# Shaping a nanobody for a SURP motif domain

How do you cover exposed hydrophobic side chains when they are ringed by charged and polar ones? That is the problem posed by this largely helical site on a SURP motif domain-containing protein from Bilateria. Phenylalanines sit among lysines, arginines, glutamates and asparagines, so a binder must bury greasy surface without stranding polar groups.

Target sequence: MPSIDVIQTPIEDGKLTTEEVPTTKPSIGIIYPPPEVRNIVDKTASFVARNGPEFENRIRQNEVNNPKFNFLQPTDAYHGYYQHKVEEFKQGRGTL

Starting nanobody (VHH): QVQLVESGGGLVQAGGSLRLSCAASGRTSGTAYMGWFRQAPGKEREIVGAINILSDDTYYADSVRGRVTISRDYAQNTVYLQMNSLKPEDTAVYYCAALTYSTSFSATDPSDYSYWGQGTQVTVSS

The two are predicted to dock like this:
């Protein structure tokens, strides 16, 4: 398990129970969305990973009144799951 | 640089059905909506319907509501326009178009769409 003792760039510990997974940080407190919500989150995460972070802001602004995109807000219960999926897609390990 | 190719147009009798396809290729990243538009002779290009590519939310113009359905094949980057109960007034060139996410846009305004297919003719005979 990585520890918090890393100087200048701490790595936060998560739910990992096995020995070192070199590049993936576990996410603490990820709430797994139901399939309908997960489908939209995964597509959006793949889109943002492919196009860059500026597109996340564009989607958030254009869909601000659309509850299907509430996971883009940091306070949403599924925001952590979304961020985890973006990172997975950036590393080429995500599936839709 | 998005390339859009429509297919499935043709001649059909009133009351009939057609399914149009729009295959997207090239750099499809950044696309927010895929739209179907049509232009009849002597008329301005008008919205038929649009679909958000992330959420599958759809919009349909009142003139076609209840008679058309937009769907997607996500794996093949293809959008479909299923048209039923066709009328002679539906005769037009049908265009597929792509709208990219930006800070402000309207999914029903053709001037906000950046990429356009060549169009496919639909002719509905009485």
């Amino acid at each position: 398990m990585p520890s918090i003792d890393v100087i200048q760039t701490p790595i936060e510990d998560g739910k990992l129970t096995t020995e070192e997974v070199p590049t993936t940080k576990p996410s603490i407190g990820i709430i797994y969305p139901p399939p309908e919500v997960r489908n939209i989150v995964d597509k959006t995460a793949s889109f943002v990973a492919r196009n860059g972070p500026e597109f996340e802001n564009r989607i958030r602004q254009n869909e601000v009144n659309n509850p299907k995109f509430n996971f883009l807000q940091p306070t949403d219960a599924y925001h952590g799951y979304y961020q985890h999926k973006v990172e997975e897609f950036k590393q080429g390990r995500g599936t839709l | 640089q998005v390339q859009l190719v429509e297919s499935g147009g043709g001649l059909v009798q009133a009351g009939g059905s057609l399914r149009l396809s729009c295959a997207a290729s090239g750099r499809t990243s950044g696309t927010a909506y895929m739209g179907w538009f049509r232009q009849a002779p002597g008329k301005e290009r008008e919205i038929v319907g649009a679909i958000n590519i992330l959420s599958d939310d759809t919009y349909y113009a009142d003139s076609v509501r209840g008679r058309v359905t937009i769907s997607r094949d996500y794996a093949q980057n293809t959008v479909y326009l299923q048209m039923n109960s066709l009328k002679p007034e539906d005769t037009a060139v049908y265009y597929c178009a792509a709208l990219t996410y930006s800070t402000s846009f309207s999914a029903t305004d053709p001037s906000d769409y950046s990429y356009w297919g060549q169009g496919t003719q639909v002719t509905v005979s009485s």

Numbering runs sequentially along each chain, not by an antibody scheme. All structures and effects here come from computational prediction, not measurement. Each round modifies the baseline, meaning the best design so far.

## Round 1: T31M+Y33E+L54M+S102D

In CDR1, T31 and Y33 graze target F47 and E63, respectively. CDR2's L54 nestles against target K43, T44, F47 and F69, and CDR3's S102 makes a backbone hydrogen bond to target N62.

The combination is expected to weaken the complex greatly, and no reliable binding mode emerges. New acids near target E63 or the loss of leucine's fit could be responsible, but these can't be separated.

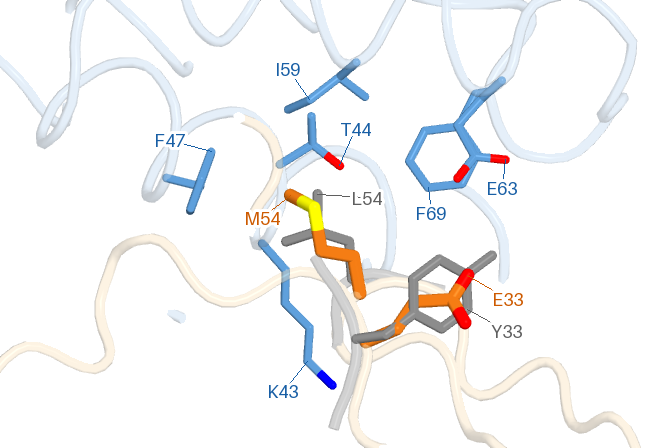
L54M and Y33E near target K43, F47, E63 and F69, with old side chains gray, new ones orange and target residues blue. Only one of the repeated predictions is pictured each time, with dashes for its possible hydrogen bonds; the discussion ignores those that don't recur across predictions.

## Round 2: G30M+S55F+Y101W

G30 in CDR1 hydrogen-bonds through its backbone to target N51, and S55 in CDR2 touches target F69. CDR3's Y101 lies against target F47, F55, I59 and N62, bonding to E63 and, by its backbone, to R58.

Relative to the baseline, the predicted interaction is far weaker, with no trustworthy placement. Every replacement adds bulk, so crowding is plausible.

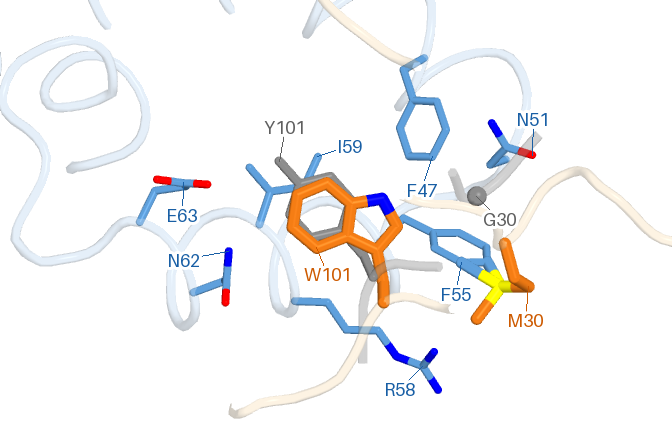
Y101W and G30M beside target F47, N51, F55 and I59.

## Round 3: S55K

Lysine alone replaces the small serine resting against target F69.

The modelled consequence is a large loss, and the nanobody finds no convincing orientation. A long cation may fit poorly here, particularly with target K68 nearby.

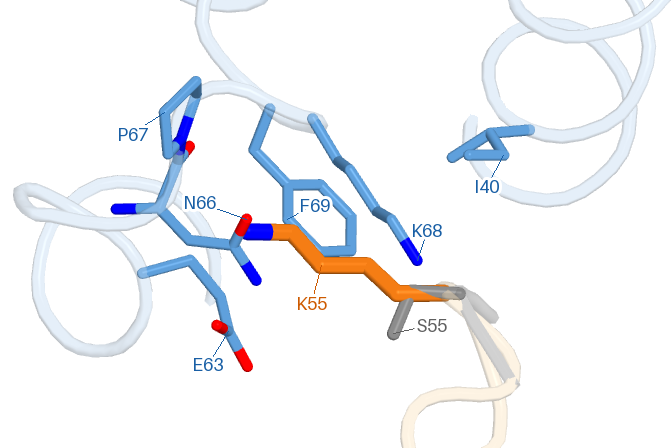
S55K laid onto the earlier design's pose, near target E63, K68 and F69.

## Round 4: S55R

The same serine beside target F69 now becomes arginine.

This variant is probably far looser than the baseline, again without a dependable modelled complex. The match with lysine suggests that length, positive charge or both are unwelcome.

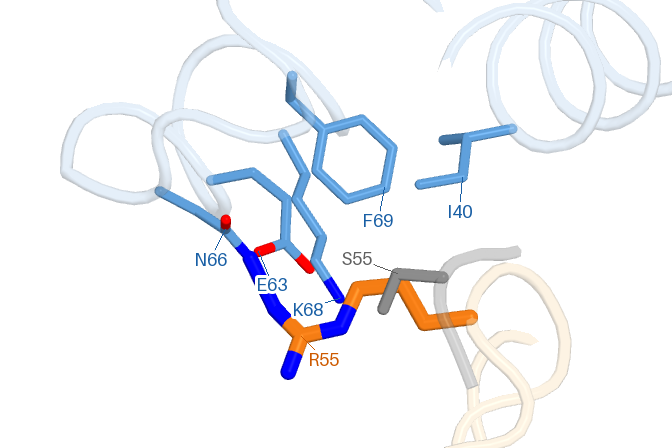
S55R among target I40, E63, K68 and F69.

## Round 5: S55T+D57N+Y101Q+S102Y

Besides S55, Y101 and S102, with the contacts described above, this changes CDR2's D57, which hydrogen-bonds to target N66 and forms a salt bridge with K68.

Bearing these replacements, the binder is predicted to bind much less strongly, and its position is uncertain. Asparagine can't form that salt bridge, though any of the other changes could matter as much.

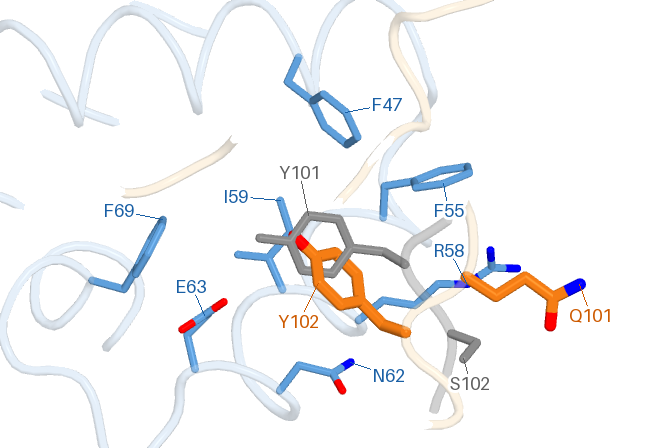
Y101Q and S102Y laid onto the earlier design's pose, near target F55, R58, N62 and E63.

## Round 6: S102L

S102, whose backbone bonds to target N62, is replaced on its own.

Leucine here weakens predicted binding. The hydrogen bond disappears, and L102 only brushes target R58 and N62. A bulky side chain probably keeps the loop from approaching the helix closely, so the starting design remains the baseline.

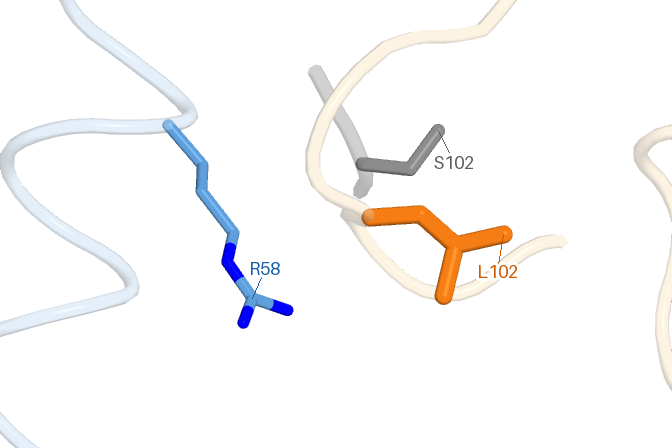
S102L next to target R58.

## Round 7: S29Y

S29 in CDR1 makes a hydrogen bond to target N51.

Tyrosine is expected to strengthen the complex. Y29 trades that bond for one to target E54 and lies against target F55, which binder T100 now also contacts. A ring with a polar tip seems well suited to a phenylalanine bordered by an acid. S29Y joins the baseline.

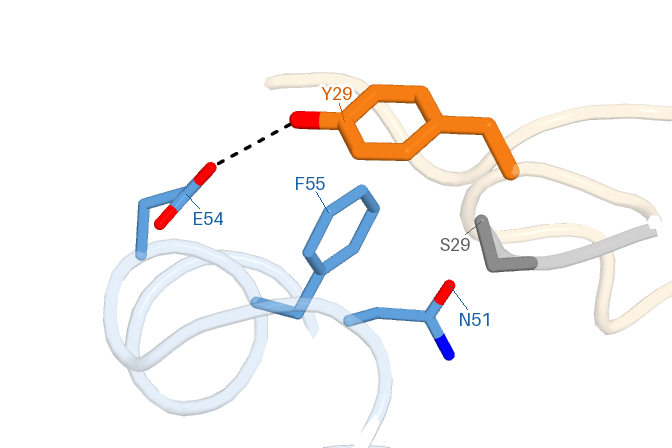
S29Y with target N51, E54 and F55.

## Round 8: Y29Q+G30P+D57S+S102A

Y29 engages target E54 and F55, while the G30 and S102 backbones bond to target N51 and N62. D57 holds target N66 and K68, though it also sits near the like-charged E63.

The computed interaction is weaker than the baseline's. Q29 makes no lasting contact, and S57 hardly reaches its partners. P30 touches target F47, N51 and F55 but loses the backbone bond, whereas A102 keeps its own. The new contacts apparently don't repay the polar bonds and aromatic contact given up.

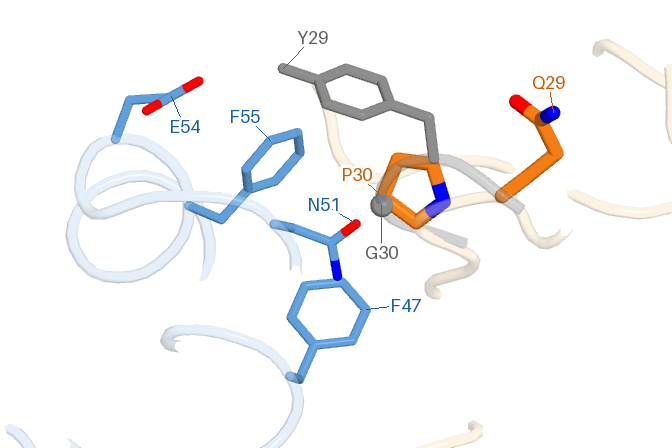
G30P and Y29Q facing target F47, N51, E54 and F55.

## Round 9: S55R

Arginine returns, this time in the Y29 background, where S55 touches target F69 and makes a backbone hydrogen bond to K68.

The predicted result is a loss. R55 keeps the F69 contact and forms a salt bridge with target E63. However, binder N52 loses its bond to E63, and binder D57 lets go of target N66 and K68. Despite some new contacts with target K43 and I59, arginine seems to disrupt more than it adds, so an attractive salt bridge needs judging alongside whatever it displaces.

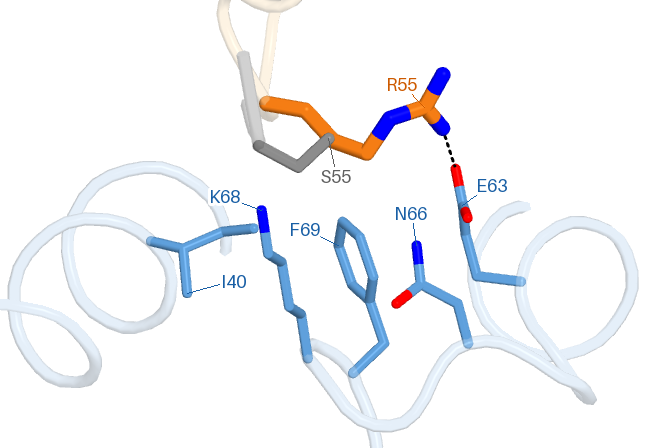
S55R in the Y29 background, near target E63, N66, K68 and F69.

## Round 10: T28H+G30M+T100L

CDR1's T28 skims target N51, G30 bonds to it through the backbone, and CDR3's T100 rests against target F55.

This set is probably far looser than the baseline. Neither H28 nor L100 holds a contact, and M30 reaches F55 but gives up the N51 bond. That exchange may be costly, although it isn't tested alone.

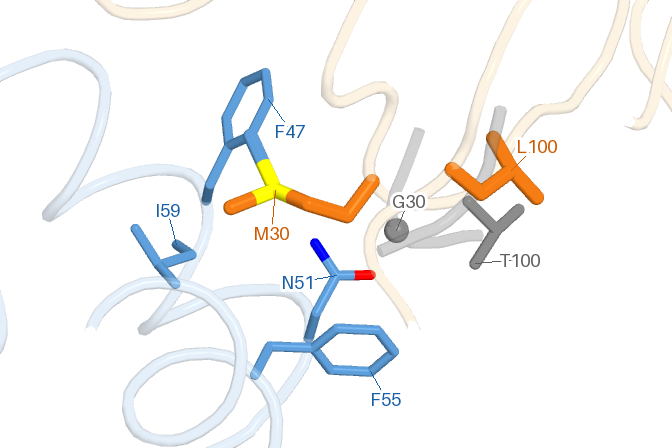
G30M and T100L around target F47, N51, F55 and I59.

## Round 11: G30W+Y101H+T103D

G30 has its backbone bond to target N51, and Y101 spans the hydrophobic patch while bonding to target R58 and E63. T103 in CDR3 lightly touches target R58, Q61 and N62.

With these replacements, the binder is modelled as binding much less strongly. W30 still bonds to N51, and D103 only grazes N62. H101 contacts target F55, R58 and I59 and bonds to N62, but loses the R58 and E63 bonds. Binder T100 also leaves F55. The loops may be shifting to accommodate tryptophan, though no single cause stands out.

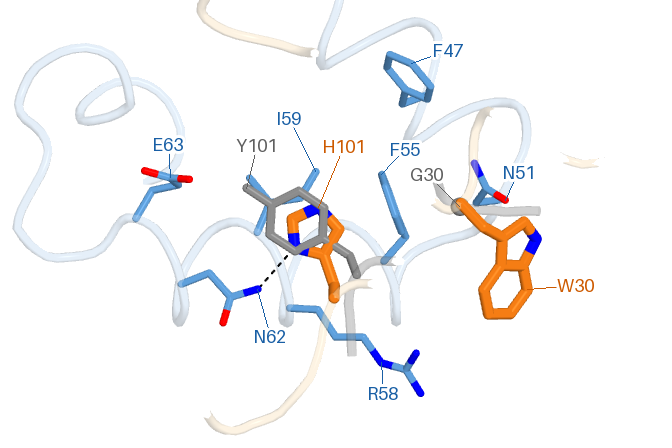
Y101H and G30W near target N51, F55, R58, N62 and E63.

## Round 12: T31I+T100V+S102G+T103Y

T31 is at the edge of target F47, and T100 touches target F55. S102 bonds to target N62, while T103 makes only glancing contact with target R58, Q61 and N62.

Together, these strengthen predicted binding. I31 remains marginal, V100 stays against F55, and G102 preserves the backbone bond. Y103 lies along R58 and Q61. Binder Y101 also settles against R58 but leaves F47, and binder F105 loses target N62.

Glycine may let the loop sit closer, and valine keeps threonine's shape while being greasier, but the credit belongs to the group. All four are carried forward.

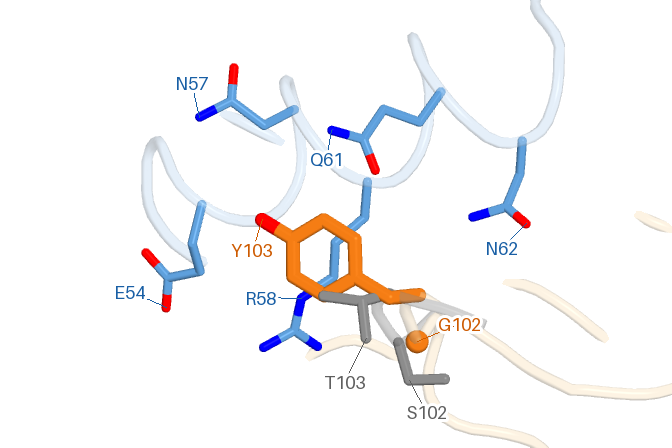
T103Y and S102G along target N57, R58, Q61 and N62.

## Round 13: Y101T+A107S+D109N

Y101 now contacts target F55, R58, I59 and N62, with hydrogen bonds to R58 and E63. A107 and D109, further along CDR3, have no steady partners on the target.

This combination is expected to strengthen the complex. T101 retains only the backbone bond to R58, and S107 and N109 stay clear of the target. Binder Y103 extends to target N57 and F105 regains N62, while binder S55 loses its bond to target K68.

The contacts don't really explain the gain. CDR3 may settle better, or removing a charge may help. All three enter the baseline.

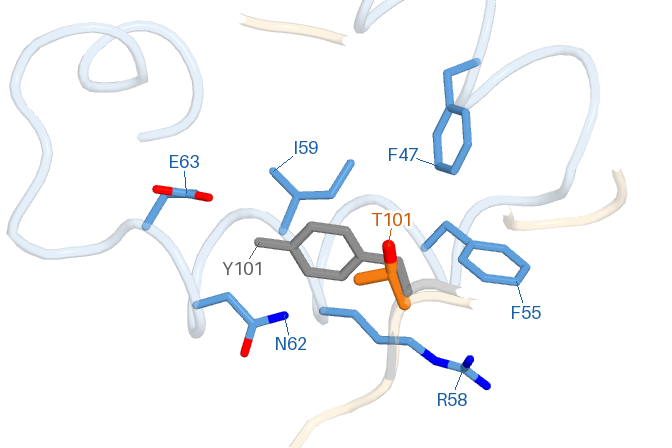
Y101T facing target F55, R58, I59, N62 and E63.

## Round 14: G30S+I31T+F105Y

G30 bonds to target N51, I31 brushes target F47, and CDR3's F105 leans against target N62.

Compared with the baseline, the predicted interaction is far weaker. Y105 adds a hydrogen bond to N62, and T31 remains peripheral. S30 touches target F55 but loses the N51 bond, while binder Y29 moves off F55 toward target R50 and N51. Even a small side chain at position 30 may rearrange CDR1, although the other replacements could contribute.

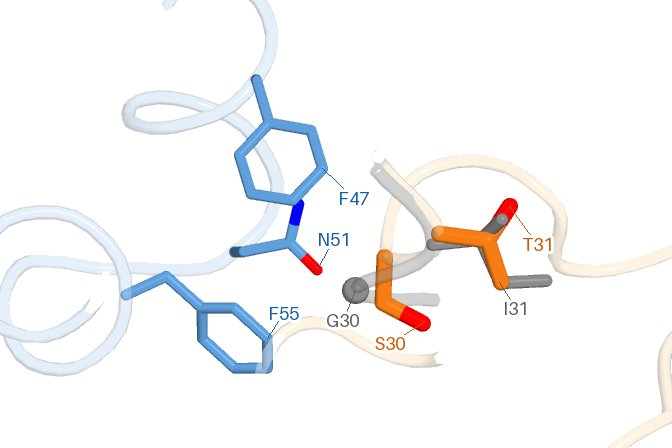
G30S and I31T beside target F47, N51 and F55.

## Round 15: Y29H+N52V+I53G

Y29 lies against target N51 and F55 and bonds to E54. In CDR2, N52 bonds to target E63, and I53 just reaches target K43.

The computed effect is a large loss, with no credible binding mode. Valine can't supply asparagine's side-chain hydrogen bond, histidine is shorter than tyrosine, and glycine may loosen CDR2. Any of these could be involved.

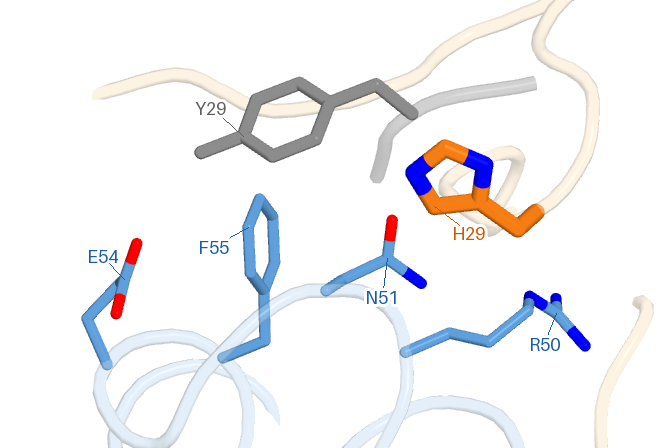
Y29H laid onto the earlier design's pose, near target R50, N51, E54 and F55.

## Round 16: Y103S

Y103 stretches along target N57, R58 and Q61.

In predicted binding, the serine variant is probably indistinguishable from the baseline, which stays as it is. S103 only skims target R58 and N62, so the ring's contacts appear dispensable in this background. That cautions against crediting tyrosine for round 12.

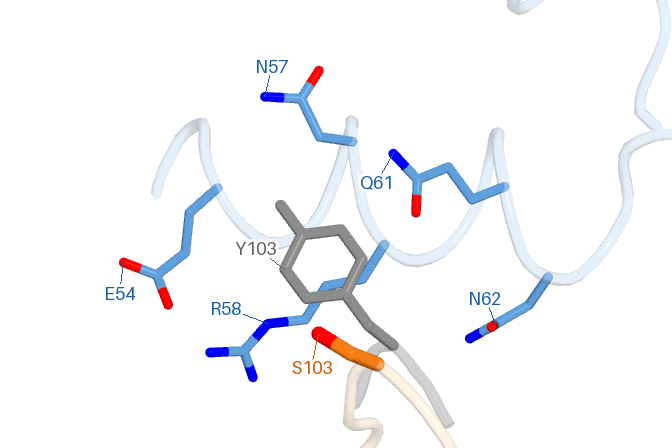
Y103S alongside target N57, R58, Q61 and N62.

## What this target wants

The best design is the one from round 13, carrying S29Y+T31I+T100V+Y101T+S102G+T103Y+A107S+D109N. Its modelled interface is confident, and it is predicted to bind far better than the start.

Final sequence: QVQLVESGGGLVQAGGSLRLSCAASGRTYGIAYMGWFRQAPGKEREIVGAINILSDDTYYADSVRGRVTISRDYAQNTVYLQMNSLKPEDTAVYYCAALVTGYSFSSTNPSDYSYWGQGTQVTVSS

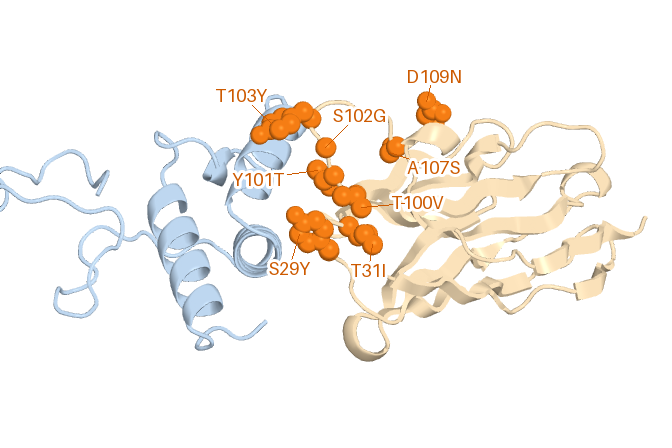
The whole final complex, with the target pale blue, the binder pale orange and side chains that differ from the start as orange spheres.

In CDR1, the predictions favor tyrosine at 29, covering target F55 and bonding to E54. They also lean toward glycine at 30, with its backbone bonded to target N51: every variant replacing it fares worse, though always alongside other changes. Binder A32 touches target F47, and Y33 bonds to target E63.

In CDR2, the favored arrangement has hydrophobic L54 against target F47 and F69, polar N52 bonded to target E63, and acidic D56 and D57 paired with target K43 and K68. These persist in the final model but aren't tested singly. Position 55 does best as a small serine, and lysine and arginine should be avoided there.

In CDR3, the predictions favor compact T101 and G102, whose backbones bond to target R58 and N62, with F105 also resting against N62. Position 103 accepts tyrosine or serine. Avoid leucine at 102, and be wary of added bulk wherever the binder's backbone makes the contact.